The target is a PqqD family protein from Hyphomicrobiales.

Target sequence: MLDLSTMVKKSAAQVSCVLNEEVAVLNVERALYFGLQGVGAYVWDRLEEPRSVAEICDDVLANFDVPPDVCQRDVMGFLDSLSEAGLIETVRA

Starting nanobody, numbered sequentially along the chain: DVQLQASGGGSVQAGGSLRLSCVASQNILDFKSMGWYRQVPGSQRERVALIRLYITEYAGSVEGRFTISRDNAKNSIYLQMNNLKPEDSAVYYCRADGEGSYWGQGTQVTVSS

Modelled complex:
Amino acid sequence: MLDLSTMVKKSAAQVSCVLNEEVAVLNVERALYFGLQGVGAYVWDRLEEPRSVAEICDDVLANFDVPPDVCQRDVMGFLDSLSEAGLIETVRA
Amino acid sequence: DVQLQASGGGSVQAGGSLRLSCVASQNILDFKSMGWYRQVPGSQRERVALIRLYITEYAGSVEGRFTISRDNAKNSIYLQMNNLKPEDSAVYYCRADGEGSYWGQGTQVTVSS
């Protein structure tokens, strides 16, 4: 389970590209394909370098018209989905 | 009780397209995920596509040909199926997961060569 201080970044076991307004992601180890759009595509673009969950939430609040409590719940749920899919990893350095 | 009604199945020739629809009896934002599964007689159901908040997932066998989408105002999800192949022939089921798991009735898709 992620918390606000957890640092995350894109997994080394994925390849992605931008197609119009969407991001297509392949988990090369699991041979699964994913699509990201809207807030999801925005967040994905910011995970090339490690970011805390709190930083991600702040960025979303600054760029999307969402209530703060909804933003945190939705971002954390989305990041959990990415983690379950093997698309992000936690960073301890 | 949650009810899911799938529709849009039919017969098409190989290379054709179909669009499946699934309408839920409640607000689909209450579900953690929704998706499409398919089953050929004698086999287990295979997950084809899944949609969650901000992310979609597809089986490798349908990558690039199928697109799942959601219309929150209509409490519906869709599966756009392009470049259909005979091996895509199956009964397609929609499914929703939240506090419990719910299945719709199937809709038959038949692709002839």

All structures and binding outcomes here are computed predictions, and none has been tested by experiment.

## Valine at 56

What does T56V do in the nanobody's CDR2? It is expected to reduce affinity. T56 makes two hydrogen bonds to the backbone of target G35, one from its own backbone and one from its side chain. Valine has a similar shape but no hydroxyl, and the variant has no reliable pose, which suggests that the side-chain bond matters. We keep T56.

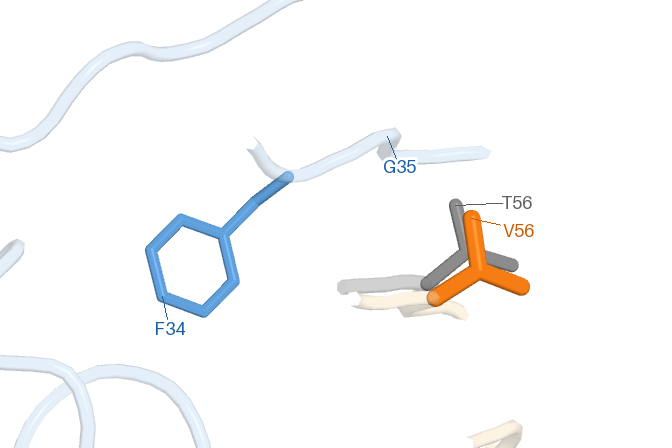
T56V near target F34 and G35, with the old side chain in gray, the new one in orange and target residues in blue. The close-ups each come from a single predicted structure, whose polar contacts are dashed; the text counts only contacts that most of the models share.

## Arginine at 58

How about Y58R, further along CDR2? This swap is expected to reduce affinity. Both tyrosine and arginine make a backbone-to-backbone hydrogen bond with Y33 in a target strand, so the contacts do not explain the drop. Y58 stays.

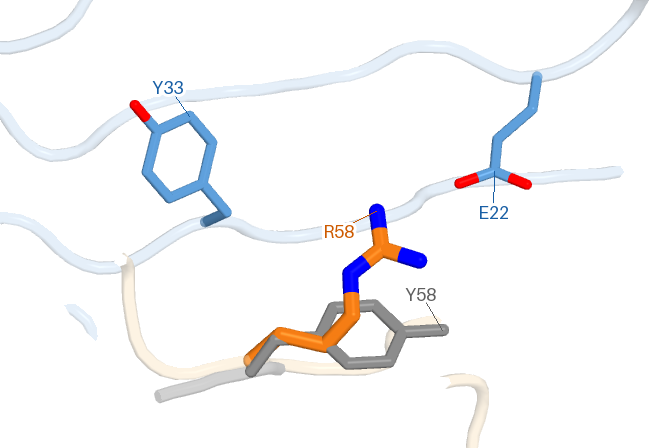
Y58R with target E22 and Y33.

## Asparagine at 55

What follows from I55N, also in CDR2? A large reduction in affinity is expected. I55 rests against F34 and L36, two hydrophobic residues of the target's strand. Asparagine would bring a polar amide to that oily surface, a likely reason the variant cannot be placed with confidence. We leave it behind.

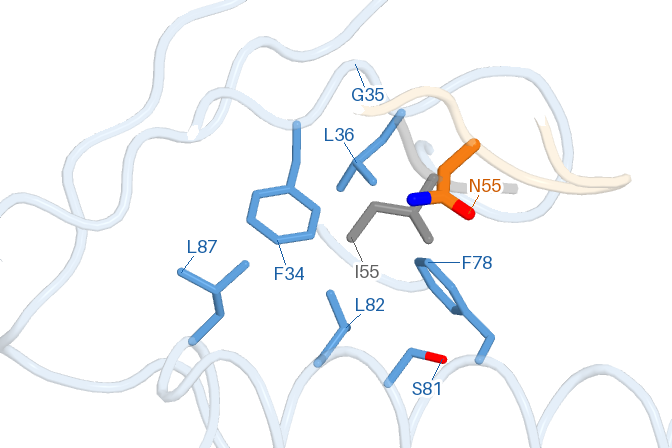
I55N among target F34, L36, F78, S81 and L82.

## Aspartate at 58

And if we make Y58D? It is expected to reduce affinity greatly. Where tyrosine pairs its backbone with target Y33, the aspartate variant has no dependable pose. Aspartate is short, charged and poorly suited to strands, so it may unsettle that pairing. Tyrosine, which we retain, outperforms both charged replacements.

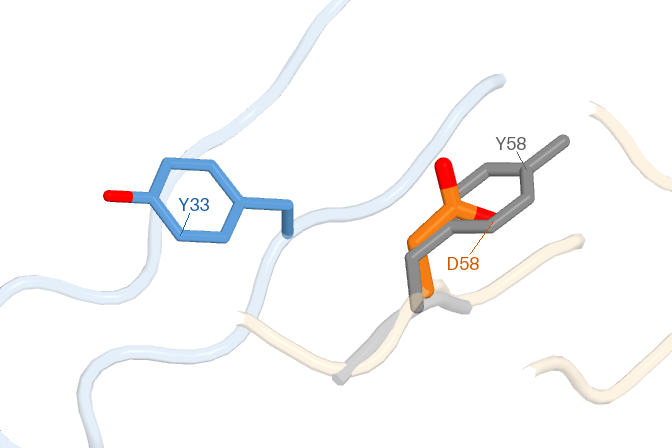
Y58D beside target Y33, with the variant laid onto the earlier design's pose.

## Leucine at 54, tyrosine at 56

What happens with the CDR2 pair Y54L/T56Y? Together they are expected to reduce affinity sharply. Y54 lies against V39, G40, D74 and F78 on the target's helices, and leucine offers less surface to cover them. Meanwhile a bulky ring replaces the threonine that bonds to target G35. No convincing pose emerges, and either swap could be responsible. Neither is kept.

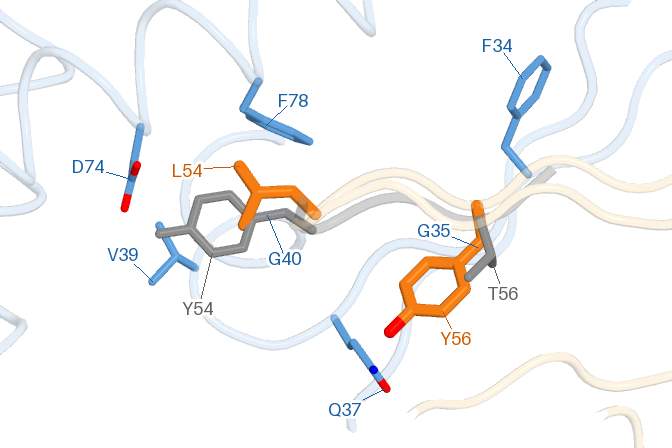
Y54L/T56Y near target G35, V39, G40, D74 and F78, with the variant laid onto the earlier design's pose.

## Tryptophan at 54

What does Y54W bring? It is expected to enhance affinity. Tryptophan keeps tyrosine's contacts with target V39, G40, D74 and F78, reaches V75 as well, and gains a backbone-to-backbone hydrogen bond with Q37. Glycine has no side chain, so target G40 plausibly leaves room that the broader double ring fills well. This variant becomes the best design so far.

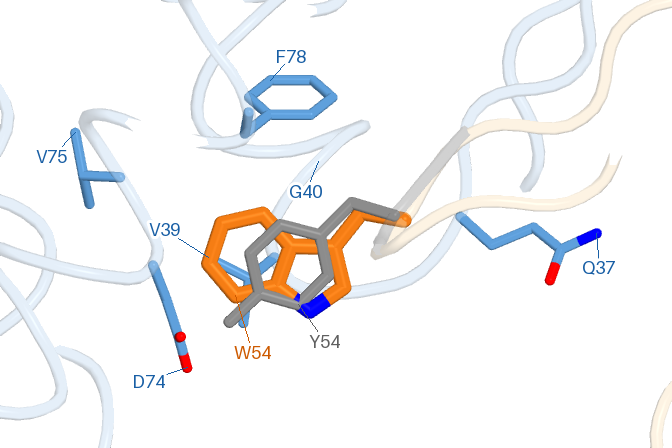
Y54W among target Q37, V39, G40, D74, V75 and F78.

## Arginine at 32, phenylalanine at 55

How does K32R/I55F fare, with one swap in CDR1 and one in CDR2? The pair is expected to enhance affinity. The nanobody's K32 has no lasting contact, whereas the longer arginine forms a salt bridge with target E84, already a partner of the nanobody's R52.

In the W54 design, I55 touches target F34, L36 and F78. Phenylalanine holds all three, extends to S81, L82 and A85, and adds a backbone hydrogen bond to Q37. Its ring seems well suited to this largely hydrophobic pocket between strand and helix. We cannot divide the credit between the swaps, and both join W54 in the best design so far.

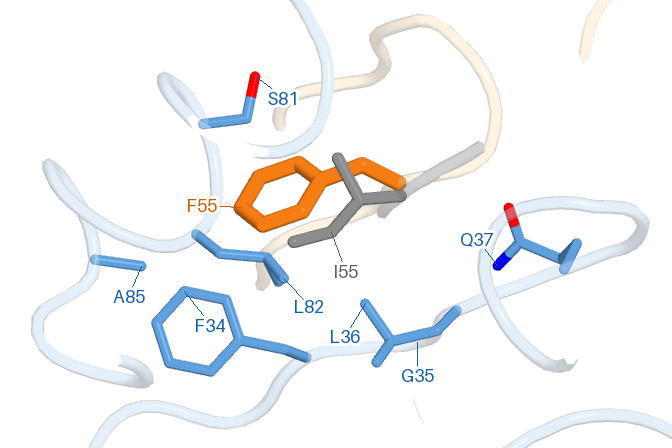
I55F among target F34, L36, Q37, S81, L82 and A85.

## Leucine at 54

What about W54L on its own? Expect it to reduce affinity greatly. W54 spans target V39, G40, D74 and F78 while its backbone bonds to Q37, but with leucine no trustworthy pose is found. Being hydrophobic is apparently not enough here, and a broad, flat ring seems to be needed. W54 stays.

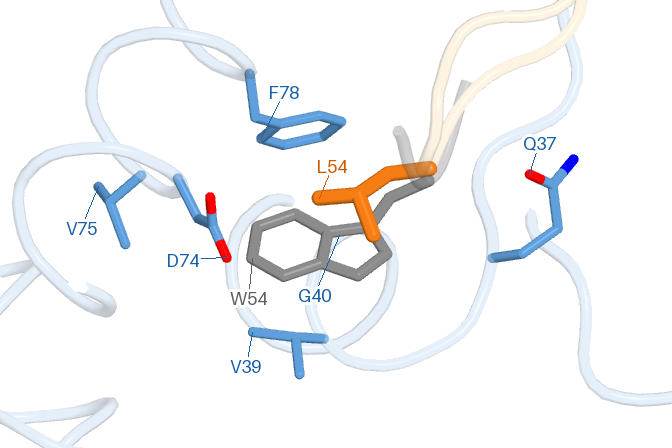
W54L near target Q37, V39, G40, D74 and F78, with the variant laid onto the earlier design's pose.

## Alanine at 53

Where does L53A, in CDR2, take us? Toward a large expected reduction in affinity. L53 leans on just one target residue, D74, yet trimming it to a methyl group leaves the pose uncertain. That single contact hardly explains so large an effect; leucine may also support the shape of the loop. We keep L53.

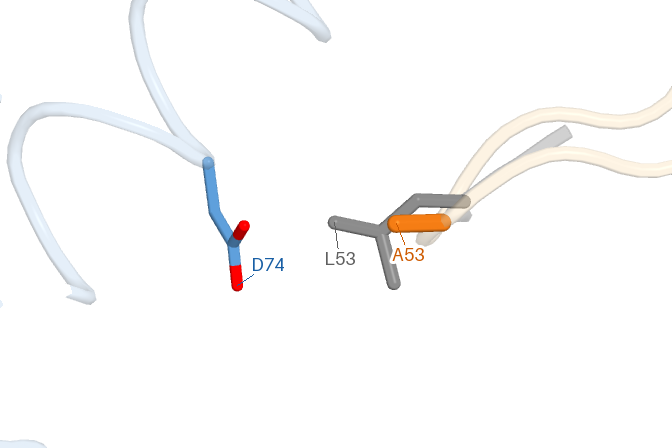
L53A beside target D74.

## Tryptophan at 55

What is the effect of F55W? This swap is expected to reduce affinity by a wide margin. F55 sits among target F34, L36, F78, S81, L82 and A85, and the tryptophan variant yields no reliable placement. The pocket probably accommodates one ring better than two, so F55 remains.

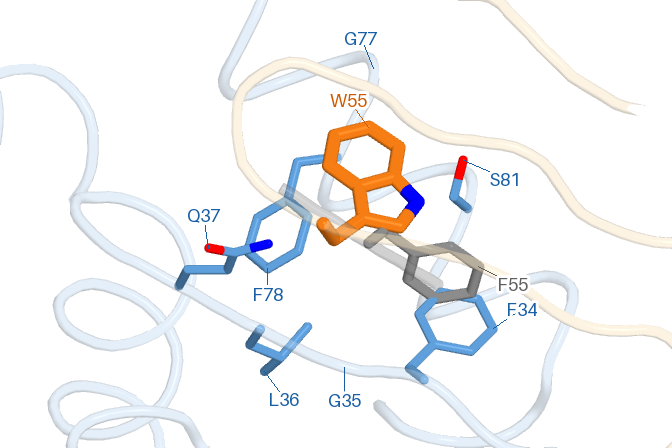
F55W near target F34, L36, Q37, G77, F78 and S81.

## Tyrosine at 54

What if W54Y restores the starting residue? It is expected to reduce affinity greatly. Tyrosine preserves the backbone bond with target Q37 and the contacts with V39, G40 and F78, but no longer reaches D74. The smaller ring presumably covers the site less fully, though one lost contact only partly accounts for the size of the drop. The comparison favors tryptophan in both directions, and we keep it.

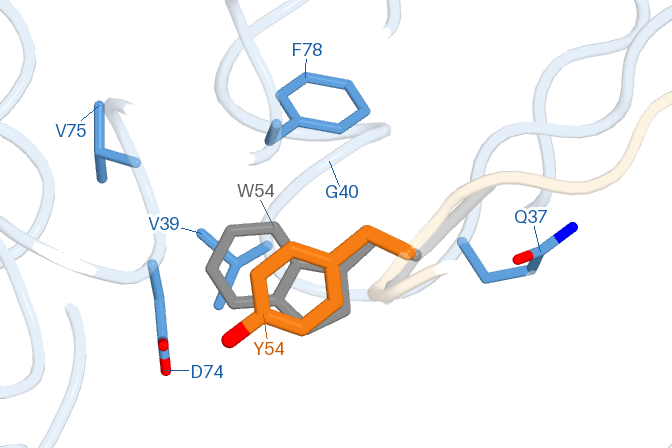
W54Y among target Q37, V39, G40, D74, V75 and F78.

## Glycine at 54

And W54G? Here a steep reduction in affinity is expected. Glycine could in principle still bond to target Q37 through its backbone, but it has no side chain to lay on V39, G40, D74 and F78, and it makes the loop more flexible. The variant has no credible pose, consistent with the ring acting as an anchor. W54 is retained.

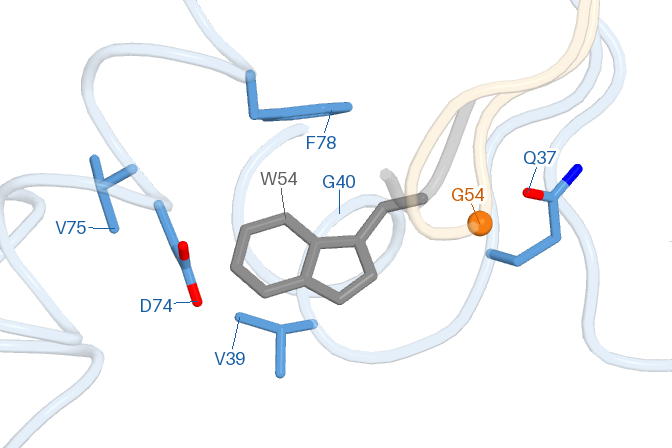
W54G near target Q37, V39, G40, D74 and F78, with the variant laid onto the earlier design's pose.

## Methionine at 57, isoleucine at 59

What comes of E57M/A59I in CDR2? These swaps are expected to enhance affinity. E57 lies against target F34, while methionine contacts both F34 and target L32. An uncharged, flexible side chain is plausibly a better neighbor for these hydrophobic residues than a carboxylate. At 59, alanine and isoleucine alike only graze target L32. The contacts point toward M57, but no variant separates the two swaps, and both enter the best design so far.

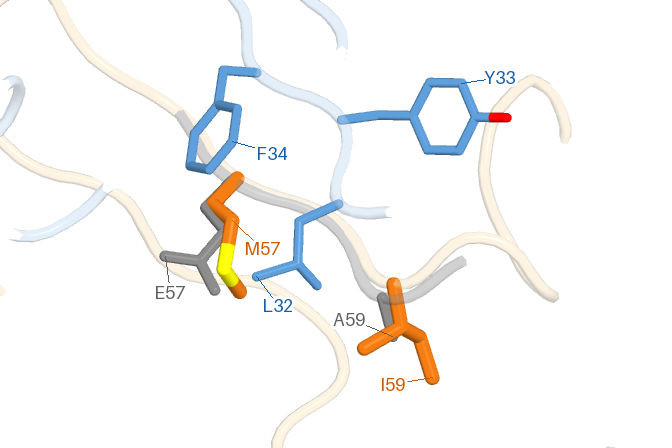
E57M/A59I beside target L32, Y33 and F34.

## Tyrosine at 55

What does F55Y change? It is expected to reduce affinity. Tyrosine retains the backbone bond to target Q37 and the contacts with F34, F78, S81, L82 and A85, but loses L36. Its hydroxyl may be awkward to bury in a mostly nonpolar pocket and may shift the ring. We stay with F55.

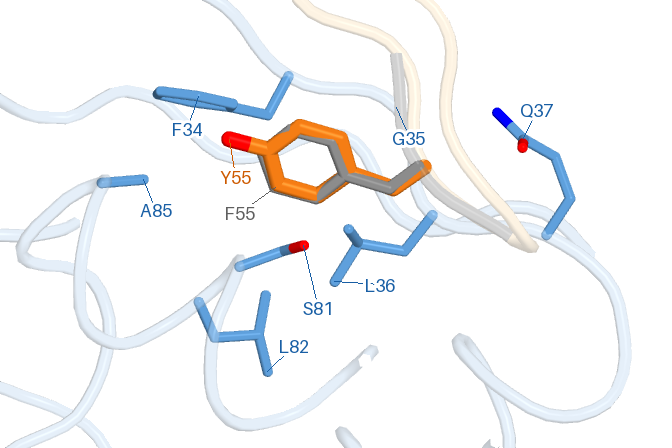
F55Y among target F34, L36, Q37, S81, L82 and A85.

## Lysine at 53, tryptophan at 55

How does L53K/F55W compare with the best design so far? It is expected to reduce affinity greatly. Lysine keeps leucine's contact with target D74 and adds a salt bridge to it. Tryptophan still touches target F34, L36, F78 and S81, but gives up L82, A85 and the backbone bond to Q37.

The losses spread further: the nanobody's R52 loses its salt bridge with target E84, and T56 its side-chain bond to target G35. Since F55W also fares poorly alone, an oversized ring displacing the loop is a reasonable reading. The effect of L53K by itself remains unknown, and neither swap is kept.

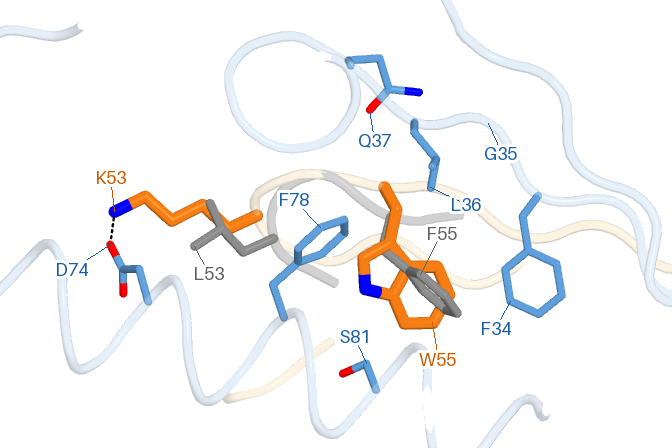
L53K/F55W near target F34, L36, Q37, D74, F78 and S81.

## Valine at 52, glutamine at 59

What should we make of R52V/I59Q in CDR2? A large reduction in affinity is expected. R52 forms a hydrogen bond with target S81 and a salt bridge with E84, and valine's side chain can do neither. I59 merely brushes target L32. The variant has no dependable pose, and losing the arginine is the likelier cause, although the swaps are not tested apart. Both are set aside.

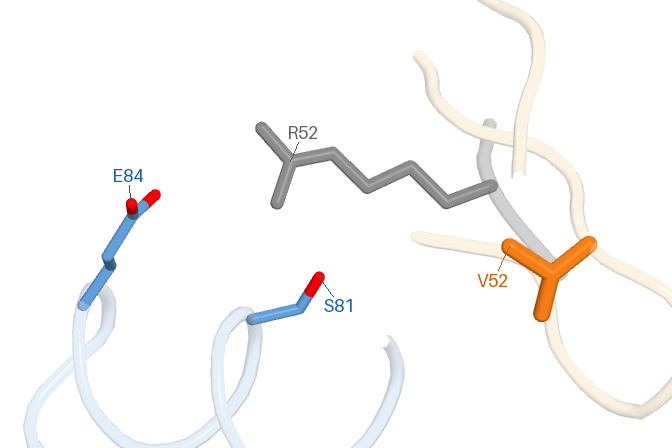
R52V beside target S81 and E84.

## What this target wants

The best design overall carries K32R/Y54W/I55F/E57M/A59I. It has a confidently modelled interface and is expected to bind far better than the starting nanobody.

Final sequence: DVQLQASGGGSVQAGGSLRLSCVASQNILDFRSMGWYRQVPGSQRERVALIRLWFTMYIGSVEGRFTISRDNAKNSIYLQMNNLKPEDSAVYYCRADGEGSYWGQGTQVTVSS

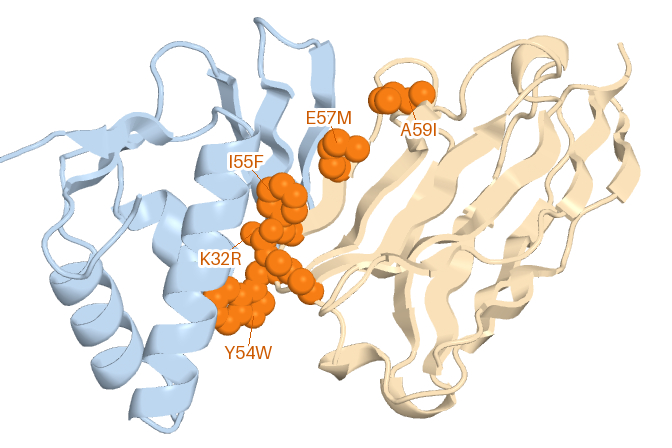
The final complex, with the target in pale blue, the nanobody in pale orange and the side chains that differ from the start as orange spheres.

The predictions favor an interface carried by CDR2, with two differently sized rings at its center. Position 54 prefers tryptophan, spread over target V39, G40, D74 and F78. Position 55 prefers phenylalanine, fitted among target F34, L36, F78, S81, L82 and A85.

Backbone hydrogen bonds align the loop with the target's strand: W54 and F55 with Q37, T56 with G35, and Y58 with Y33. Threonine is favored at 56, where its hydroxyl also bonds to G35, and in the final design it reaches Q37 too. Tyrosine is favored at 58 and leucine at 53.

Around this core, the predictions support arginines at nanobody positions 32 and 52 facing target E84, and methionine at 57 over target L32 and F34, though all three are tested only in paired swaps. I59 makes little contact, and the framework's E63 rests against target Y33.

The predictions argue against smaller side chains at 54, polar groups or a double ring at 55, losing the hydroxyl at 56, arginine or aspartate at 58, and trimming 53 to alanine.